Biochemist: Which surface of large ribosomal subunit protein uL11, from Nitratidesulfovibrio vulgaris, does this 80-residue minibinder cover?

Target: MAKKEVAKIKLQIPAGAANPSPPVGPALGQHGLNIMAFCKEFNAKTMEQKGMITPVVITVYADRSFSFITKTPPASVLLIKAAKLEKGSGEPNRNKVGSVTMAQVEEIAALKMPDLTAKDLEAAKRNILGTARSMGIEVK

Starting binder: SSYYMRLYRLFREKAERLYREVMKYADRDEEKMRDFIMYYKLVHETVDELEKGPFNANLLRIALRALKWMEKIIEELKNQ

Here is the predicted structure of the unmutated complex.
């Protein structure tokens, strides 16, 4: 019988910067996982994306082993970084909080293609534009 | 080198000192104590790996972060 999954752990971890601080250490320790091994493997896998928050899904197996997959950062995080802001608009009046270029939108769309349900780059671009609009980020 | 082996011994000694200190507050918060024990074990496991081979800065950072959180948990327990 292949390894039996007993849990999934969903975290958002800075690329290349996983360490045993909460929430990573306690979440993995709760399931008896090797925290040192996870941090080493995650950081090696995500080093080229350093500076971005990386969603990770960790699958825990009955023998206390794990596997994990990483996703590209959420589109909102990528847009905030491109617009050089700390966060998107949360204000009730929906004031614009910054801007990105169409070239930046295209780059984000290409990066997010593996995680989007979009069939092609143009559909991915429309998805990213919608997200920018909802956050109050202007596209130049 | 024997230089790094002395450093690793100091990490183990600090972990043992913090363990003795935390026991003064052990009944105040079961979840924090569980996290402390996890970090205590992580320090020893990481130092065990550091002793096996050449210097590894990533393992050193892991051990230092674990020690930092052991101290922080003690301070949090003291303030309850």
């Amino acid at each position: 019988m292949a390894k039996k999954e007993v849990a999934k752990i969903k975290l958002q971890i800075p690329a290349g910067a996983a360490n045993p601080s909460p929430p990573v250490g306690p979440a993995l320790g709760q399931h008896g996982l090797n925290i040192m091994a996870f941090c080493k493997e995650f950081n090696a896998k995500t080093m080229e994306q350093k500076g971005m928050i990386t969603p990770v899904v960790i699958t825990v197996y009955a023998d206390r082993s794990f596997s994990f997959i990483t996703k590209t950062p959420p589109a909102s995080v990528l847009l905030i970084k491109a617009a050089k802001l700390e966060k998107g608009s949360g204000e009730p009046n929906r004031n614009k909080v910054g801007s990105v270029t169409m070239a930046q939108v295209e780059e984000i769309a290409a990066l997010k293609m593996p995680d989007l349900t979009a069939k092609d780059l143009e559909a991915a671009k429309r998805n990213i534009l919608g997200t920018a609009r909802s956050m109050g980020i202007e596209v130049k | 080198s024997s230089y790094y082996m002395r450093l690793y011994r100091l990490f183990r000694e600090k972990a043992e000192r913090l363990y003795r200190e935390v026991m003064k507050y052990a009944d105040r918060d079961e979840e924090k104590m569980r996290d402390f024990i996890m970090y205590y074990k992580l320090v020893h496991e990481t130092v065990d790996e550091l002793e096996k081979g050449p210097f590894n800065a990533n393992l050193l950072r892991i051990a230092l972060r674990a020690l930092k959180w052991m101290e922080k948990i003690i301070e949090e327990l003291k303030n309850q």

Structural biologist: A largely nonpolar patch: the target's Pro20, Ser21 and Pro22 in a loop, and Gly25, Pro26, Ile35 and Met36 in helices. The binder meets it with helices 2 and 3. All structures and binding outcomes here are computed, not measured. Each mutant is compared with the parent sequence, the best design so far.

Biochemist: What about swapping the binder's Met38 to Phe, Pro54 to Glu and Trp69 to Glu?

Structural biologist: Met38 rests on target Gly25, Pro26 and Ile35. Trp69 covers target Ser21 and Pro22, hydrogen-bonding to the serine, while loop residue Pro54 has no steady partner. Computed binding goes down, and no reliable pose emerges to explain why.

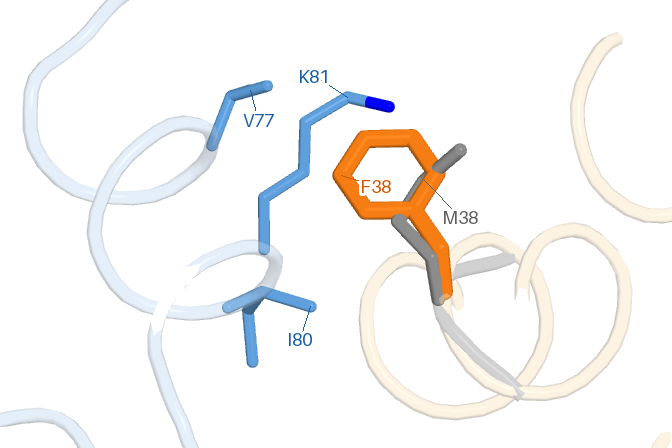
Met38 to Phe, with the old side chain gray, the new one orange, and target Val77, Ile80 and Lys81 blue. These views use one predicted model apiece and draw its polar contacts as dashes; the description keeps to bonds found in a majority of the models.

Biochemist: And Thr46 to Ala?

Structural biologist: Thr46, in helix 2, touches target Met36. Predicted binding is about unchanged. The pose is uncertain, but the threonine seems dispensable.

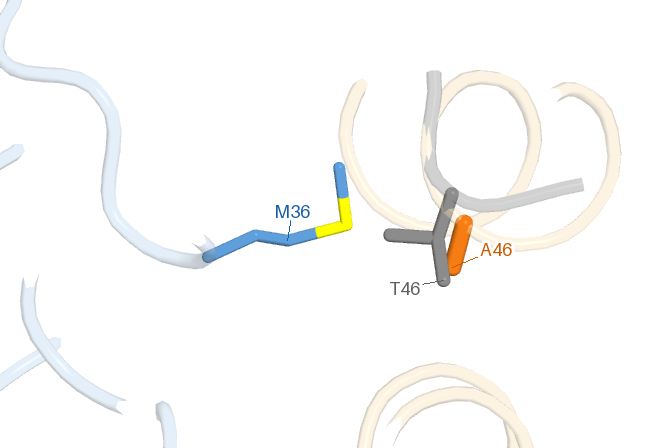
Thr46 to Ala, with target Met36.

Biochemist: Thr46 to Val with Ile62 to Phe?

Structural biologist: Both original residues contact target Met36, and Ile62, in helix 3, also meets Pro20. The calculation disfavors the pair. Phenylalanine may be too bulky, though no dependable pose shows that.

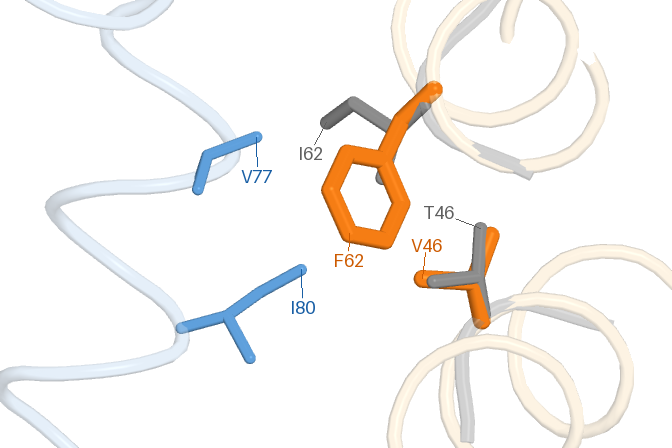
Ile62 to Phe and Thr46 to Val, with target Val77 and Ile80.

Biochemist: Tyr39 to Ser, Glu49 to Phe and Ile62 to Leu?

Structural biologist: Tyr39 lies against target Pro20 and hydrogen-bonds to its backbone, Glu49 touches target Met36, and Ile62 touches both. This mutant is expected to be a weaker binder. Its placement is unresolved, and no single swap can be blamed.

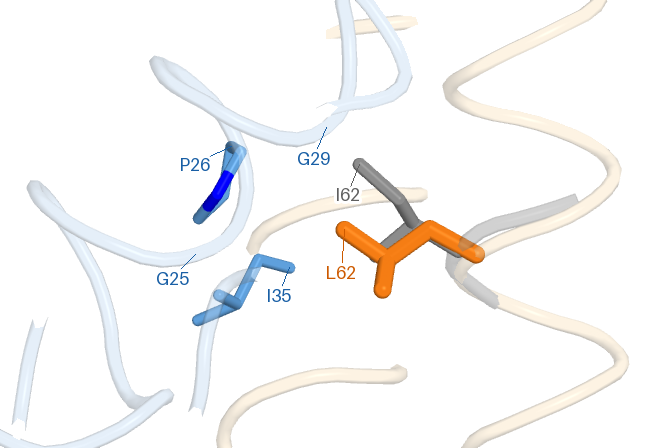
Ile62 to Leu, with target Gly25, Pro26, Gly29 and Ile35.

Biochemist: Met38 to Phe and Trp69 to Glu, keeping Pro54?

Structural biologist: These replace the side chains covering target Pro26 and Pro22, respectively. The predicted effect is negative, again without a trustworthy pose, so the loss does not require the Pro54 swap.

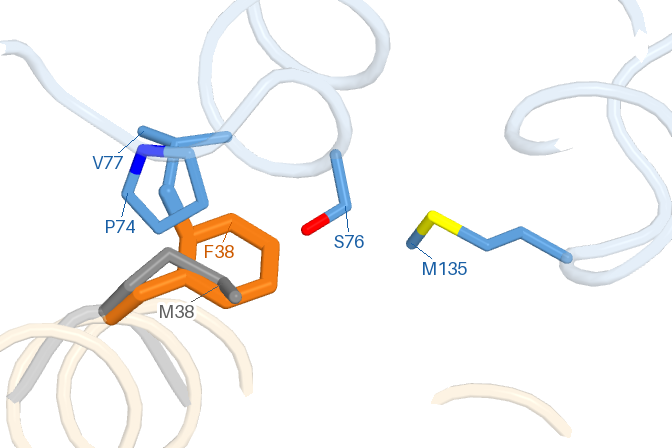
Met38 to Phe, with target Pro74, Ser76, Val77 and Met135.

Biochemist: What does Asn58 to Glu do?

Structural biologist: Asn58, in helix 3, makes no consistent target contact. The swap brings a large predicted gain and enters the parent sequence. Glu58 lies along target Lys40 and hydrogen-bonds to Asn43, while binder Leu59 and Arg65 now reach target Lys40 and Ser21, respectively. Extra reach, and a negative charge near the lysine, probably help.

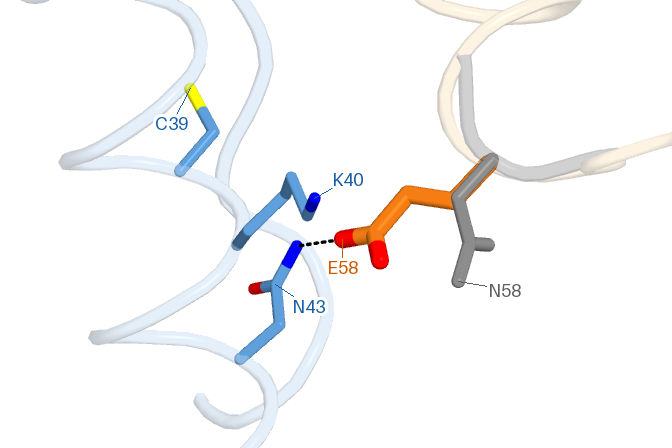
Asn58 to Glu, with target Cys39, Lys40 and Asn43.

Biochemist: Asp35 to Trp, Tyr39 to Phe and Thr46 to Met?

Structural biologist: These helix 2 residues contact target Pro26, Pro20 and Met36, respectively. Computed binding drops sharply, leaving no credible pose. Phenylalanine lacks tyrosine's hydrogen-bonding hydroxyl, but the added bulk elsewhere could matter as much.

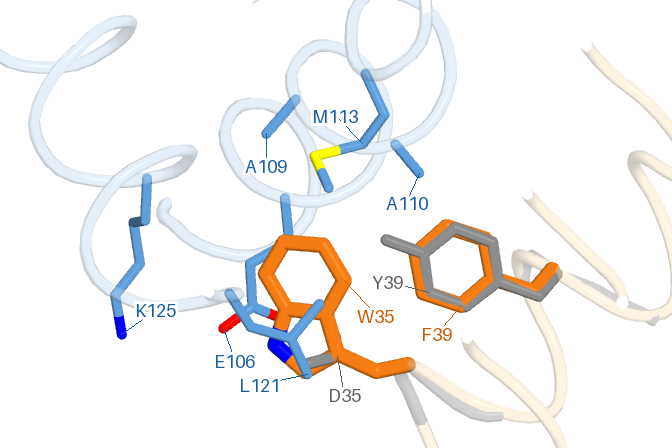
Tyr39 to Phe and Asp35 to Trp, with target Glu106, Met113, Leu121 and Lys125.

Biochemist: Asp35 to Asn with Asn56 to Asp?

Structural biologist: Asp35 sits on target Pro26, and Asn56, in a loop, has no steady partner. The calculation favors this mutant, and both swaps carry forward. Asn35 keeps its contact, while Asp56 forms a salt bridge with target Lys40. That bridge is a plausible cause, although neither swap appears alone.

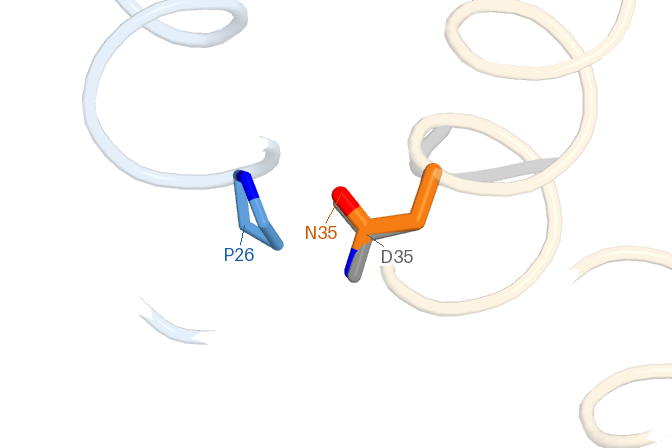
Asp35 to Asn, with target Pro26.

Biochemist: And Ile62 to Phe by itself?

Structural biologist: Ile62 spans target Pro20 and Met36. The result is a predicted loss. The ring additionally reaches target Ile35 and Cys39, but binder Leu42, Thr46 and Glu58 lose their packing against target Ile35, Met36 and Lys40, respectively. It probably crowds its neighbors away.

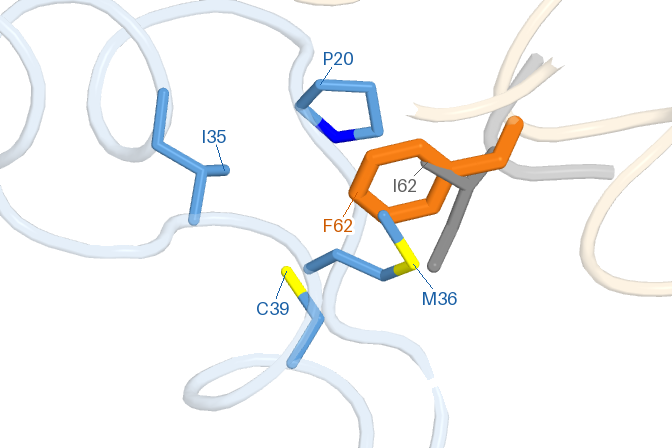
Ile62 to Phe, with target Pro20, Ile35, Met36 and Cys39.

Biochemist: Glu58 to Met with Trp69 to Glu?

Structural biologist: Glu58 engages target Lys40 and Asn43, and Trp69 covers Ser21 and Pro22. A much weaker binder is expected. Both replacements keep those neighbors, but the hydrogen bond to Asn43 vanishes, and binder Leu42, Glu49 and Leu59 lose contacts. Removing the acid near Lys40 and the ring over Pro22 may both contribute.

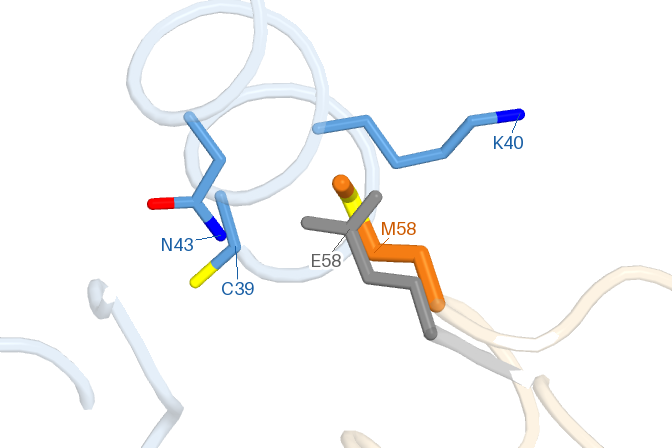
Glu58 to Met, with target Cys39, Lys40 and Asn43.

Biochemist: How about Arg61 to Thr?

Structural biologist: Arg61, in helix 3, only grazes target Ala18, Asn19 and Asn43. Computed binding holds roughly level, so arginine stays. Thr61 makes no steady contact, suggesting a peripheral position, and a new salt bridge from binder Glu58 to target Lys40 brings no evident benefit.

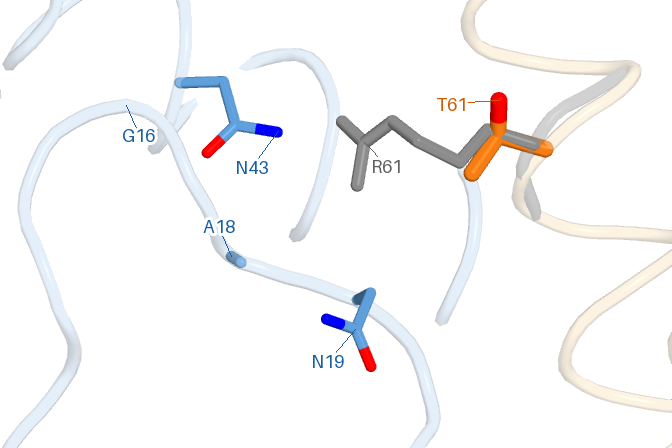
Arg61 to Thr, with target Gly16, Ala18, Asn19 and Asn43.

Biochemist: Glu49 to Val?

Structural biologist: Glu49, in helix 2, leans on target Met36. The predicted loss is large, and the pose becomes uncertain. Valine's poor fit in helices might matter, but the contacts do not explain this result.

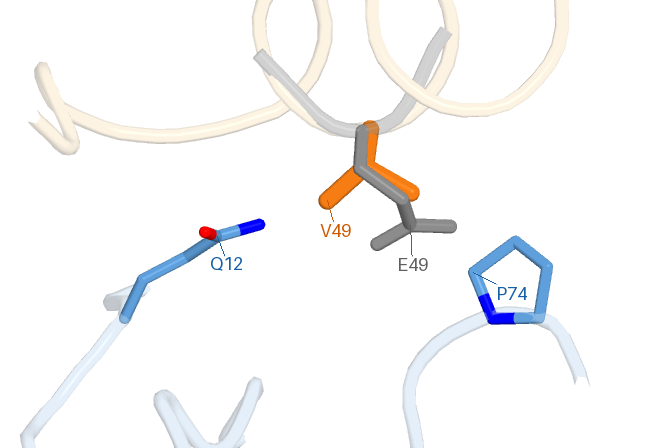
Glu49 to Val, with target Gln12 and Pro74.

Biochemist: Leu7 to Arg, Thr46 to Ala and Arg65 to Ile?

Structural biologist: Leu7, in helix 1, has no regular target contact. Thr46 meets target Met36, and Arg65, in helix 3, meets Pro20 and Ser21. The predicted effect is positive, and all three join the parent sequence. Ile65 settles against target Asn19 and Pro20, Ala46 just brushes Met36, and Arg7 stays unengaged. Binder Glu49 and Leu59 release target Met36 and Lys40, respectively. Nonpolar packing by Ile65 may be responsible, but it is not isolated.

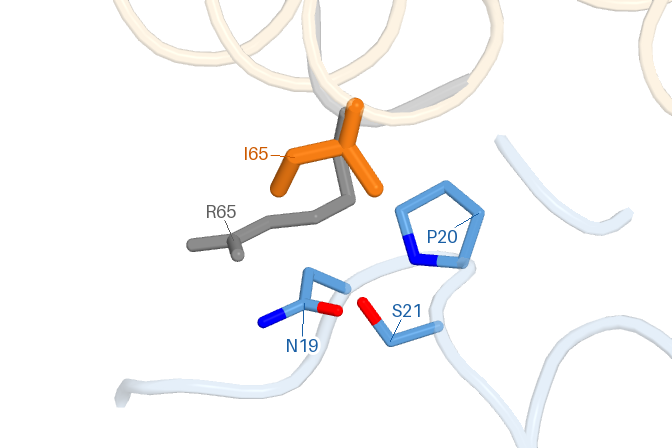
Arg65 to Ile, with target Asn19, Pro20 and Ser21.

Biochemist: Asn35 to Met, Tyr39 to Met and Trp69 to Tyr?

Structural biologist: Asn35 touches target Pro26, while Tyr39 and Trp69 hydrogen-bond to the target loop. The calculation strongly disfavors this mutant. The replacements still pack there, but both hydrogen bonds disappear, and binder Met38 shifts from target Gly25 and Pro26 to Gly29. Either change could be costly.

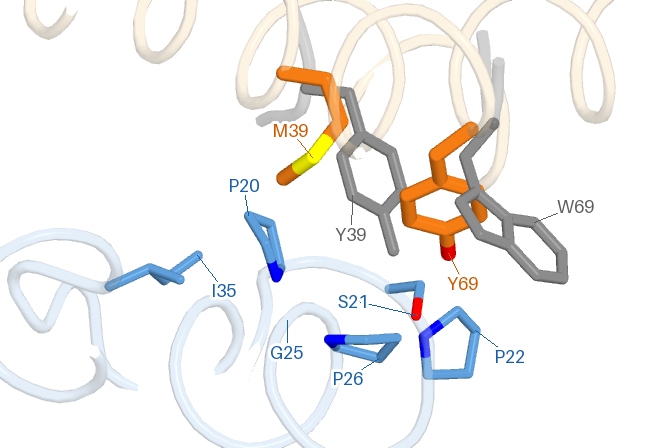
Trp69 to Tyr and Tyr39 to Met, with target Pro20, Ser21, Pro22 and Pro26.

Biochemist: Leu59 to Asp with Ile65 to Leu?

Structural biologist: From helix 3, Leu59 contacts target Met36, and Ile65 contacts Asn19 and Pro20. Computed binding goes down. Asp59 trades Met36 for a salt bridge with target Lys40, Leu65 loses Pro20, and binder Leu42 leaves target Ile35, though Ala46 gains Met36. Another salt bridge apparently cannot repay the lost nonpolar packing.

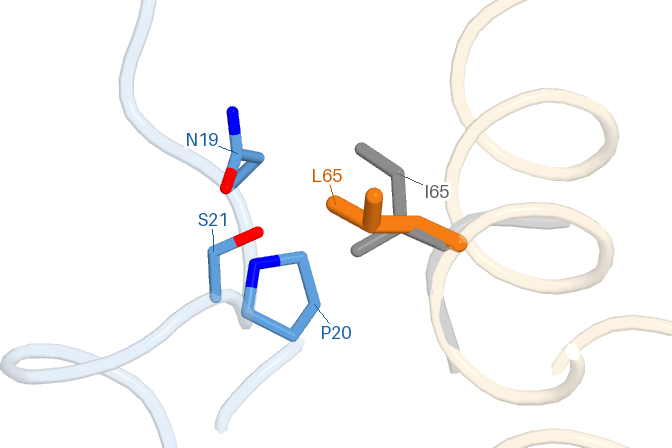
Ile65 to Leu, with target Asn19, Pro20 and Ser21.

Biochemist: Glu31 to Thr with Trp69 to Tyr?

Structural biologist: Glu31, in helix 2, lacks a steady partner, and Trp69 covers target Ser21 and Pro22. The predicted effect is about neutral, so neither swap is kept. Thr31 stays unengaged, and Tyr69 retains the packing without the hydrogen bond. Binder Glu49 regains target Met36, and Glu58 forms a salt bridge with Lys40. The ring at position 69 may matter more than its hydrogen bond.

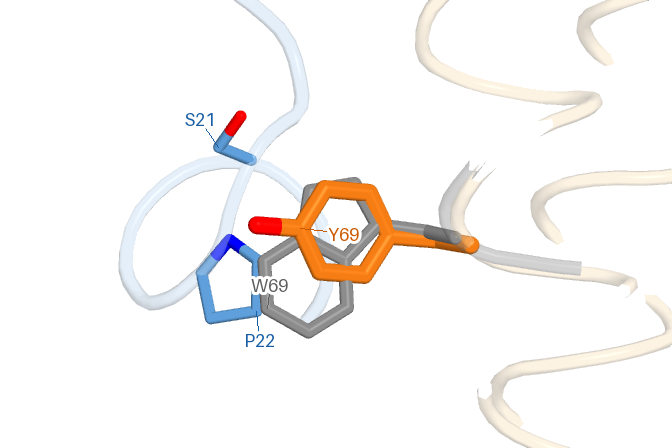
Trp69 to Tyr, with target Ser21 and Pro22.

Biochemist: Which design comes out best overall?

Structural biologist: The one carrying Leu7 to Arg, Asp35 to Asn, Thr46 to Ala, Asn56 to Asp, Asn58 to Glu and Arg65 to Ile, expected to be a far stronger binder than the start: SSYYMRRYRLFREKAERLYREVMKYADRDEEKMRNFIMYYKLVHEAVDELEKGPFDAELLRIALIALKWMEKIIEELKNQ

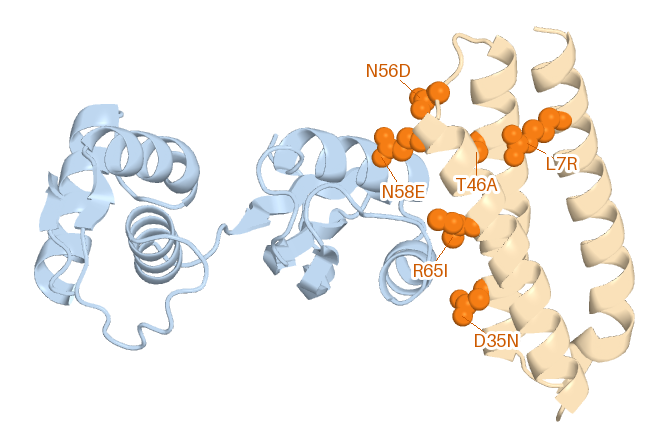
The final complex, with the target pale blue, the binder pale orange and side chains that differ from the start as orange spheres.

Biochemist: So what does this target want from a binder?

Structural biologist: The predictions favor a nonpolar center with an acidic edge. Binder Met38, Leu42, Leu59, Ile62 and Ile65 cover the patch around target Pro20, Pro26, Ile35 and Met36. The target loop appears to suit a hydrogen-bonding tyrosine at binder position 39 and an aromatic ring at 69. At the edge, binder Glu58 meets target Lys40 and Asn43, the clearest single predicted gain, with Asp56 also pairing with the lysine.

The calculations disfavor phenylalanine at binder position 62 and valine at 49. With less certainty, since those swaps come in groups, they also argue against replacing Tyr39, putting glutamate at 69, or trading nonpolar packing for extra charge.